The target, a BLUF domain-containing protein from Alphaproteobacteria: MLIRLRYASTLAPDTTMDDVGLIVERSSIWNLHYGITGVLAVDGGRVMQILEGPGETVDGLYENICRDSRHVGVVILDRNDVAGRHFAEWSMVRRSMAEMLIMSAD

The starting binder, a nanobody (VHH): QVQLQESGGGLVQAGGSLRLSCAASGTSISTYVVGWYRQAPGKERELVAGILSNGVAFYADSVKSRFTISRDNAKNTVYLQMNSLKPEDTAVYYCAAFLGWYDPYDYWGQGTQVTVSS

In silico complex, binder last:
């Protein structure tokens, strides 16, 4: 079952943009292999990510994301079954949180 | 501190099977993402199979249907069953564990050699 999950979080105080760059590089490789599409947005220490893919895969990935010490306050904003993907691949973007909220609307 | 130890490598004829083990100590690996990587001489290390903490697995196209990754959290061990081995599978195989790919510490084994003769 294809789902879309959106969460928000806050970067930990000692997490640098270099750290974020390494996260993006590794995430791109693994997300490709797991069939995960979506976006990661970082804006002023705020994080939002949209993940699309098979339900068990997205849920498993989210559990691992919650354990990452480089961000805190991880909360699901929504999780829905979807008929199709909004994103062709997984990537990082530099967008405001308001833009990200609009981007994920059906 | 997590320590990983691979075992089960060796020399095998094409078409044969091997089962690799990645035994962890120092902490429970149950919440970790575990990947099996391989590196042939003169090539970059490549990810061939992975398993999430919830048991969802993936496989590289080159090994799909021939390799099976599994985990046994009670034994703190991840396995790679390799069937229908080909000479192209010859490599040093490494297991690696991370809490997600965001973990500042990647834990790697020392590697185990797999040699497939034609």
């Amino acid at each position: 079952m294809l789902i879309r999950l959106r969460y928000a979080s806050t970067l930990a105080p000692d997490t640098t943009m270099d750290d974020v760059g390494l996260i993006v590089e590794r995430s791109s490789i693994w997300n490709l292999h797991y069939g995960i599409t979506g976006v990661l947005a970082v804006d002023g220490g705020r994080v939002m990510q949209i993940l699309e893919g098979p339900g068990e895969t997205v849920d498993g990935l989210y559990e691992n994301i919650c354990r990452d010490s480089r961000h805190v306050g991880v909360v699901i904003l929504d999780r829905n079954d979807v008929a199709g993907r909004h994103f062709a691949e997984w990537s990082m973007v530099r967008r405001s949180m308001a833009e990200m909220l609009i981007m994920s609307a059906d | 501190q997590v320590q990983l130890q691979e075992s089960g490598g060796g020399l095998v004829q094409a078409g044969g099977s091997l089962r690799l083990s990645c035994a962890a100590s120092g902490t429970s690996i149950s919440t970790y993402v575990v990947g099996w990587y391989r590196q042939a001489p003169g090539k970059e290390r490549e990810l061939v199979a992975g398993i999430l903490s919830n048991g969802v697995a993936f496989y590289a196209d080159s090994v799909k249907s021939r390799f099976t990754i599994s985990r046994d959290n009670a034994k703190n061990t991840v396995y790679l069953q390799m069937n229908s081995l080909k000479p192209e599978d010859t490599a040093v195989y490494y297991c690696a564990a991370f809490l997600g790919w965001y973990d500042p510490y990647d834990y790697w084994g020392q590697g185990t050699q797999v040699t497939v003769s034609s």

The site was largely helical, with the target's aromatic W30, H33 and Y34 on one stretch and E56, T57, G60, N64 and R67 on another. In the starting complex, the binder's V33, L47, F58 and F98 gathered around W30, while L52, V56 and F58 of CDR2 lay against Y34. The binder's T31 and L99 rested on R67. Numbering runs sequentially along each chain and follows no antibody scheme.

All structures were predicted, and every effect on binding was judged from a computed assessment of the interface, with nothing measured.

The first step swapped V to A at position 56 in CDR2, and the variant underperformed the starting design in silico. Valine had leaned on the target's Y34, E56 and T57, with a backbone hydrogen bond to Y34. Alanine only grazed them, apparently too short to fill the space, although binder L47 gained a contact with the target's H33.

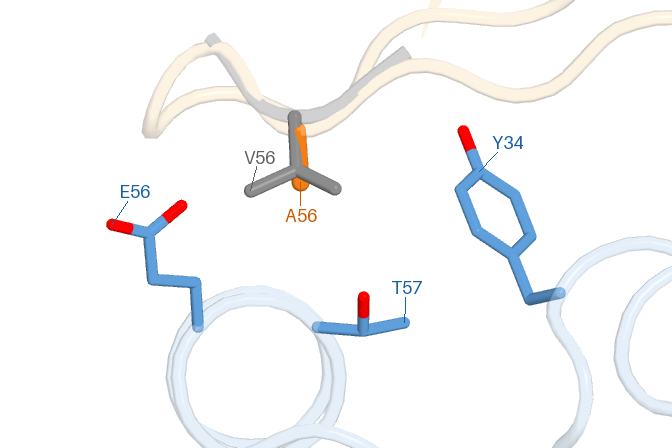
V to A at position 56 beside target Y34, E56 and T57, with the old side chain gray, the new one orange and target residues blue. Here and below, any dashes link polar atoms that lie close in one sampled model; the text follows the consensus of the predictions, so the two can differ.

Swapping S to P at position 53 in CDR2 gave a design inferior by the score. Serine had brushed the target's E63, N64 and R67, and proline stayed only loosely near the latter two. Binder G100 gained a backbone hydrogen bond to N64, but losing the hydroxyl or constraining the loop may have cost more.

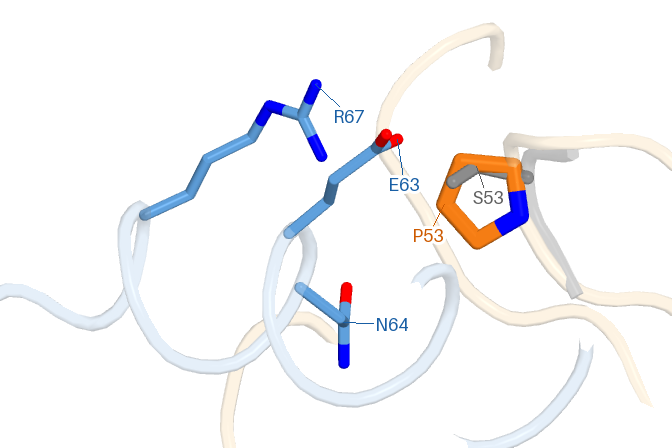
S to P at position 53, with target E63, N64 and R67.

With T to D at position 31 in CDR1, the design came out ahead in the prediction and became the running best. Threonine had touched the target's R67 and made a backbone hydrogen bond to N64. Aspartate gave up that bond, stayed against R67 and formed a salt bridge with it. Pairing a carboxylate with the positive arginine was the likely benefit.

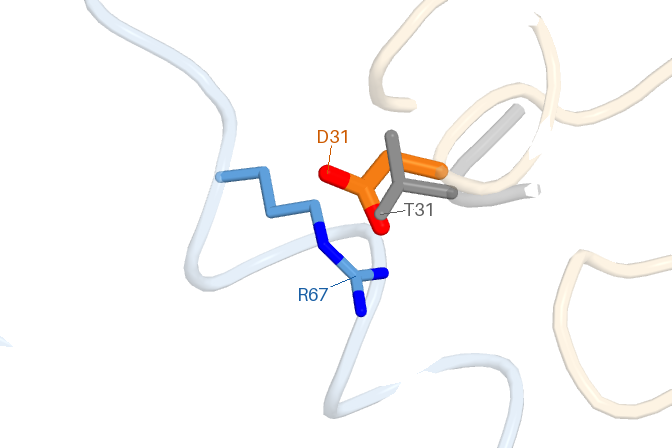
T to D at position 31, with target R67.

The next step combined L to R at position 99 with G to Y at position 100, both in CDR3, and fell far behind the running best in the prediction. Leucine had rested on the target's R67, and glycine had skimmed N64 and D68. The variant could not be placed reliably. Repulsion between arginines and crowding by tyrosine were both plausible, but could not be separated.

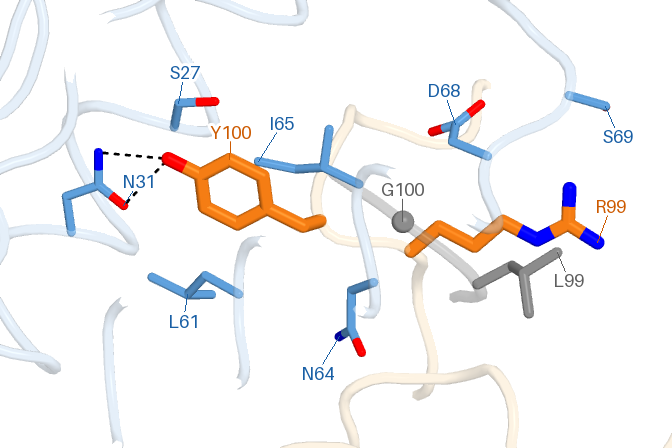
L to R at position 99 and G to Y at position 100, with target residues including N64, I65 and D68.

A swap of A to K at position 57 in CDR2 underperformed in silico. Alanine had been marginally in touch with the target's Y34, and lysine found no lasting partner. Elsewhere, binder D31 lost its contact and salt bridge with R67, and G50 its backbone hydrogen bond to Y34, suggesting an indirect effect on how the binder sat.

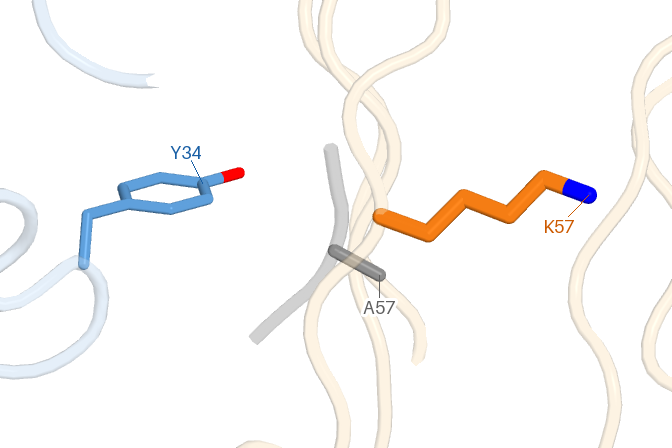
A to K at position 57, with target Y34.

V to A at position 56 was then tried on the design carrying D31, and proved inferior by the score. Valine's close fit against the target's Y34, E56 and T57 dwindled to faint contact with E56 and T57, and the backbone hydrogen bond to Y34 disappeared.

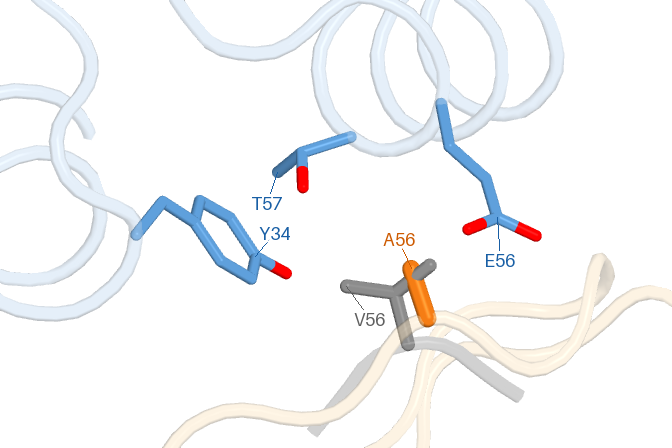
V to A at position 56, with target Y34, E56 and T57.

Together, S to K at position 53 and D to E at position 103 underperformed by a wide margin in silico. In the running best, S53 hydrogen-bonded to the target's N64 and R67, while D103 in CDR3 only approached R26 and R70. No dependable complex emerged for the variant. A long, positive lysine may have been unwelcome beside R67, though neither swap was tested alone.

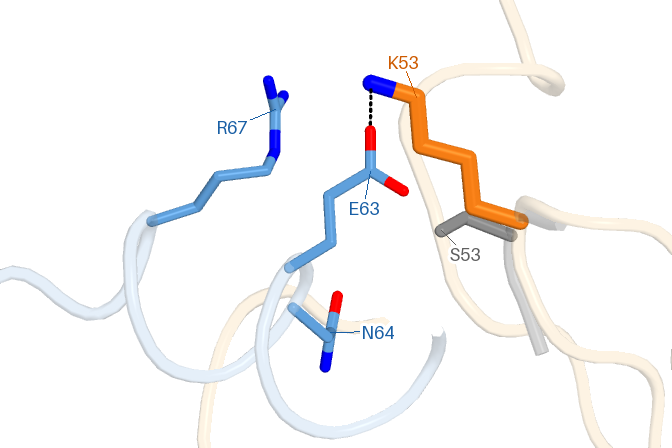
S to K at position 53, with target E63, N64 and R67.

A step pairing L to I at position 52 with F to I at position 98 came out behind in the prediction. I52 kept leucine's contacts with the target's Y34 and G60 and added L61, and I98 still met W30. Binder W101 also reached the target's V47. However, Y34 lost its backbone hydrogen bonds with binder positions 50, 52 and 56, and its contact with V56. One or both swaps seemed to have loosened CDR2 around that tyrosine.

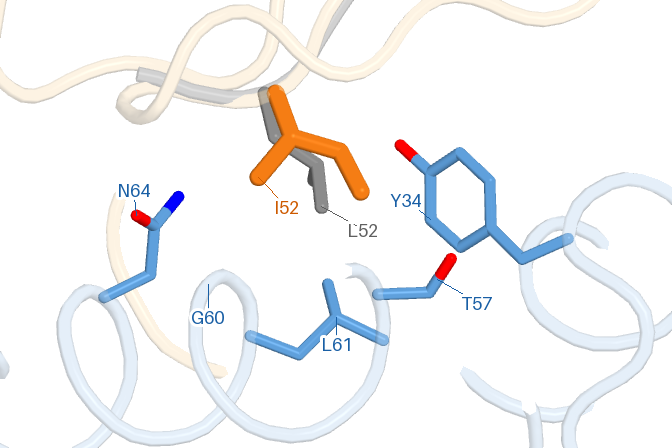
L to I at position 52, with target Y34, T57, G60, L61 and N64.

P to Q at position 104 in CDR3 left the design about level by the score, and was not carried forward. Proline had lacked a consistent partner, and glutamine merely brushed the target's R70. Binder D103 settled against I23 and R26 but also neared the like-charged D68, so small gains and costs may have cancelled.

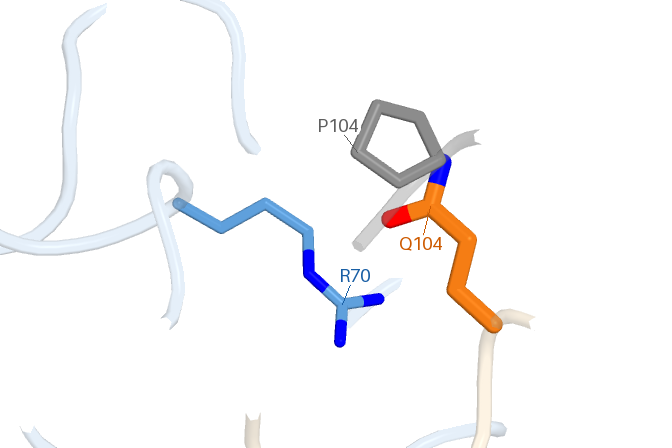
P to Q at position 104 near target R70, with the old binder laid onto the new pose.

The combination of S to W at position 53 and D to E at position 106 was far inferior by the score. It removed the serine that bonded to the target's N64 and R67, and left the binder's placement uncertain. D106 in CDR3 had made no regular contact, so the bulky indole at 53 was the more obvious suspect, though an unproven one.

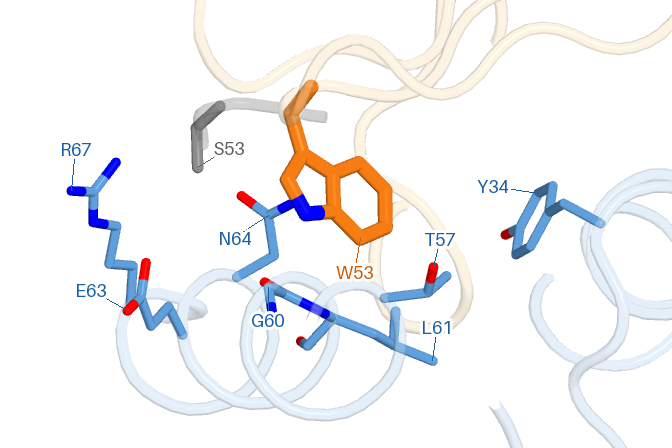
S to W at position 53, with target residues including E63, N64 and R67.

Swapping Y to L at position 102 in CDR3 outperformed the running best in silico, and was kept alongside D31. Tyrosine had only skirted the target's I23 and S27, whereas leucine nestled against W30 and L61. Binder W101 gained contact with R70, and D103 with I23 and R26, while V56 slipped off T57. The smaller, nonpolar side chain appeared to suit this hydrophobic patch and let its neighbours settle.

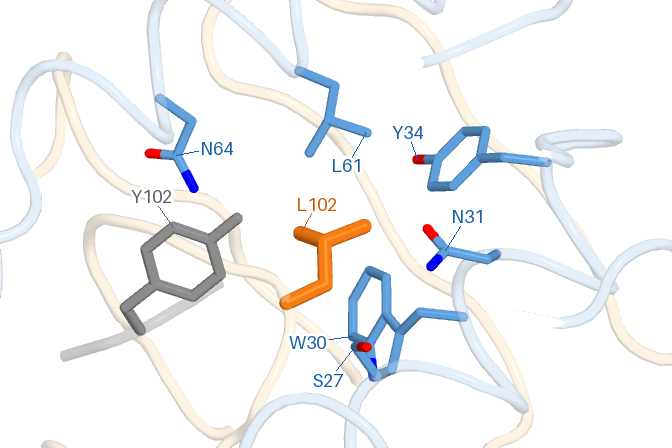
Y to L at position 102 near target S27, W30 and L61, with the old binder laid onto the new pose.

On this new background, V to A at position 56 came out behind in the prediction. Alanine preserved the backbone hydrogen bond to the target's Y34 and the contact with E56, but no longer pressed against Y34. That loss accompanied this swap in every background, suggesting that valine's branched side chain mattered for covering the tyrosine.

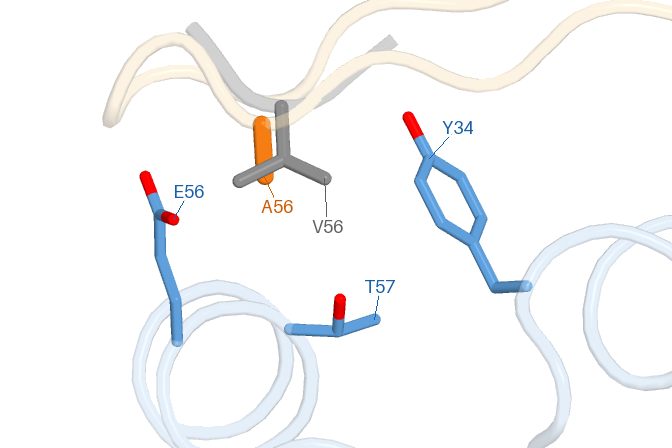
V to A at position 56, shown with target Y34, E56 and T57.

L to F at position 99 was inferior by the score. Phenylalanine lay against the target's R67 as leucine had. The neighbouring binder G100 lost a backbone hydrogen bond to the target's N64, while S53 gained a bond to that residue. The larger ring may have nudged the CDR3 backbone without finding a new partner of its own.

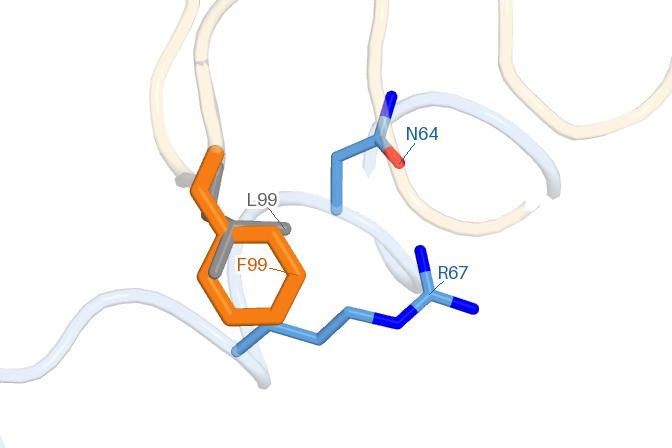
L to F at position 99, with target N64 and R67.

After a swap of F to R at position 58 in CDR2, the design underperformed heavily in silico. Phenylalanine had spanned the target's W30, H33 and Y34, and with arginine there was no trustworthy bound arrangement. A flexible, charged side chain was probably a poor substitute for a flat, nonpolar ring in this aromatic cluster.

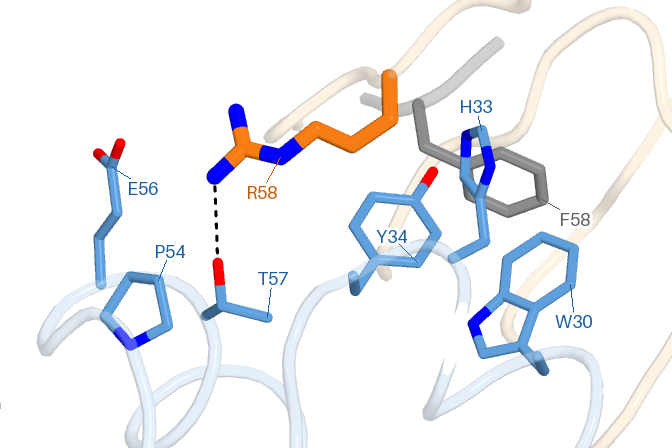
F to R at position 58, with target residues including W30, H33 and Y34.

G to P at position 100 came out far behind in the prediction. Glycine had hydrogen-bonded to the target's N64, including directly from backbone to backbone, and the proline variant could not be positioned with confidence. Proline lacks an amide hydrogen and cannot adopt many of glycine's conformations, either of which could have spoiled so close an approach.

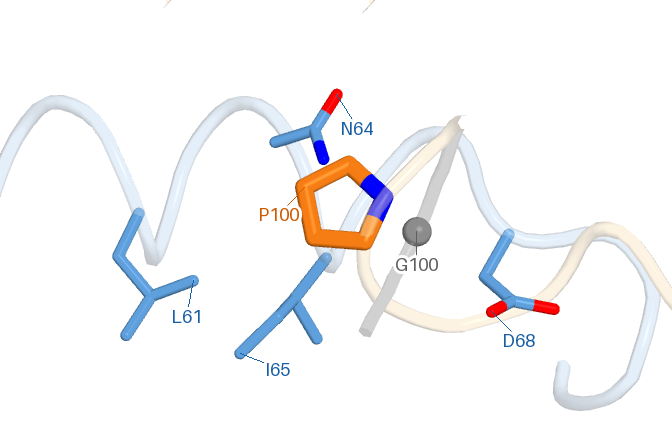
G to P at position 100 near target L61, N64, I65 and D68, with the variant laid onto the earlier design's pose.

A step joining V to P at position 33 in CDR1 with F to S at position 98 in CDR3 was superior by the score, and both swaps entered the running best. Their partners were unchanged: the target's W30 and N64 for position 33, and W30 for position 98. Around them, binder L47 reached I29, S53 gained a hydrogen bond to N64, and L99 moved from R67 to R70. Binder G50 lost its bond to Y34, and G100 its backbone-to-backbone bond with N64. These mixed changes did not clearly explain the gain, and neither swap could claim it alone.

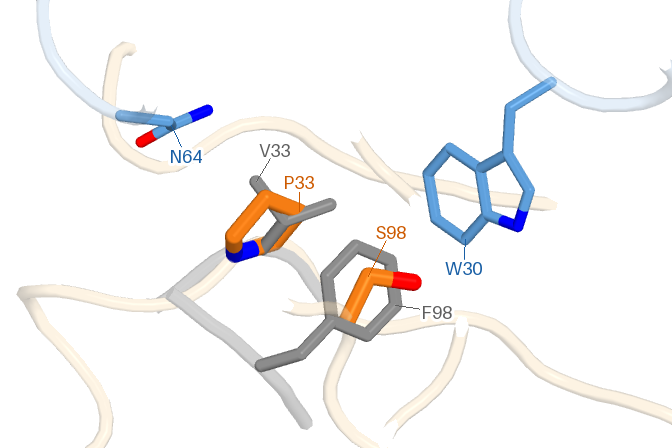
V to P at position 33 and F to S at position 98, with target W30 and N64.

D to A at position 31, made with D to N at position 103, was far inferior by the score. Alanine still touched the target's R67 and added a backbone hydrogen bond to it. D103 had lain against I23 and R26 and, despite the nearby negative D68, formed a salt bridge with R70; asparagine only skimmed R26 and S27. Binder L52 and G100 lost backbone hydrogen bonds, and W101 found new partners in the target's L11 and V47. Removing negative charge opposite arginines was a plausible cause, with each swap's share unknown.

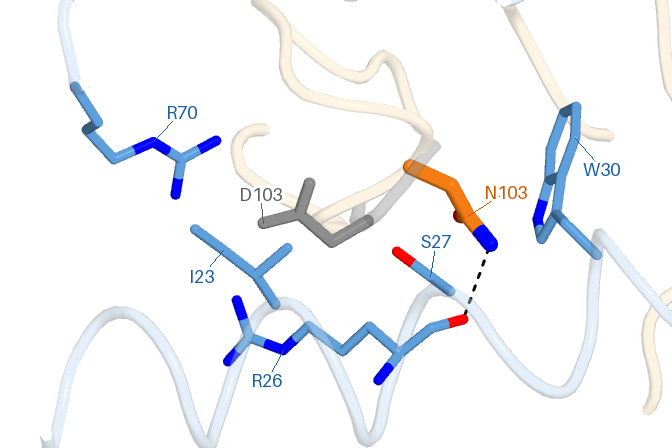
D to N at position 103, with target I23, R26, S27, W30 and R70.

D to T at position 31, which restored the starting residue, underperformed markedly in silico. Threonine kept the contact with the target's R67 and added a backbone hydrogen bond. Yet binder L52 and V56 lost their backbone bonds to Y34, L47 left I29, and W101 picked up L40 and D68. Although D31 no longer showed a salt bridge in the running best, its charge may still have helped to orient the binder.

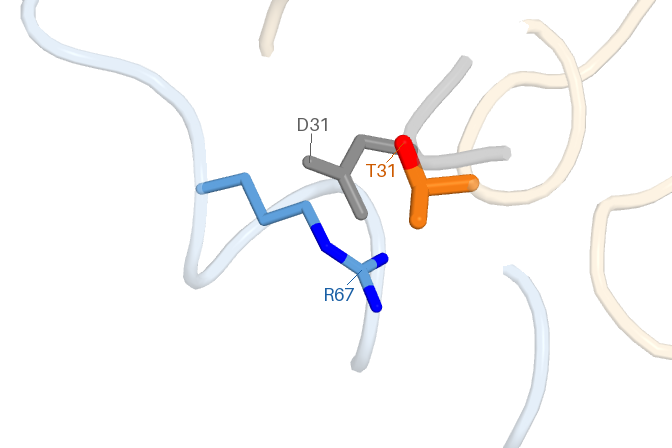
D to T at position 31, with target R67.

With I to P at position 51 and G to V at position 100, the design fell far behind in the prediction. I51 in CDR2 had only grazed the target's W30 and Y34, while G100 made a backbone hydrogen bond to D68. The variant had no reliable placement. Proline could have distorted CDR2, or valine could have crowded the space that glycine left open.

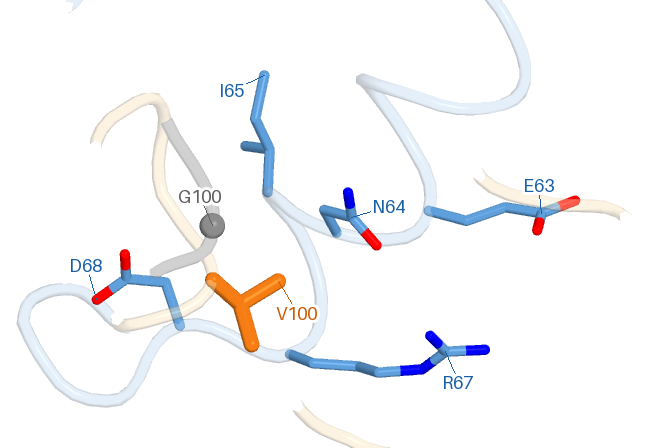
G to V at position 100, with target E63, N64, I65, R67 and D68.

The best design overall carried T to D at position 31, V to P at position 33, F to S at position 98 and Y to L at position 102. It far outperformed the starting design in silico, and its interface was predicted with confidence.

Its sequence: QVQLQESGGGLVQAGGSLRLSCAASGTSISDYPVGWYRQAPGKERELVAGILSNGVAFYADSVKSRFTISRDNAKNTVYLQMNSLKPEDTAVYYCAASLGWLDPYDYWGQGTQVTVSS

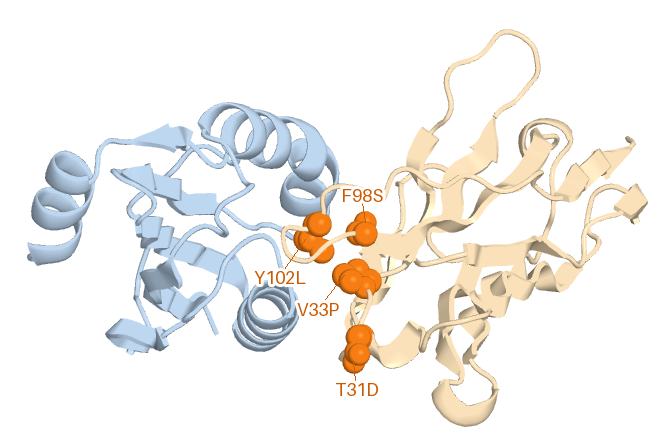
The whole final complex, with the target pale blue, the binder pale orange and the side chains that differ from the start as orange spheres.

On this target, the predictions favored nonpolar cover for W30 and Y34. The binder supplied it through an aromatic F58, a branched V56 and leucines at 52 and 102, with L102 also reaching the target's L61. P33 and S98, favored as a pair, bordered W30, where framework L47 added contact and Y37 a hydrogen bond. Binder W101, never itself swapped, lay among the target's I23, I65, D68, R70 and H71 and hydrogen-bonded to Y7 and Q49.

Around this core, the predictions favored acidic or small residues: aspartate at 31 facing the target's R67, serine at 53 bonding to N64 and R67, and glycine at 100 allowing the backbone close to D68. Aspartate at 103, facing R26 and R70, fitted the pattern but was changed only in paired swaps. The changes to avoid, by the same predictions, were trimming V56, replacing F58 with arginine, neutralizing D31, and placing lysine at 57, phenylalanine at 99 or proline at 53 or 100. Larger side chains at 53 and 100 were also disfavored, on the weaker evidence of paired swaps.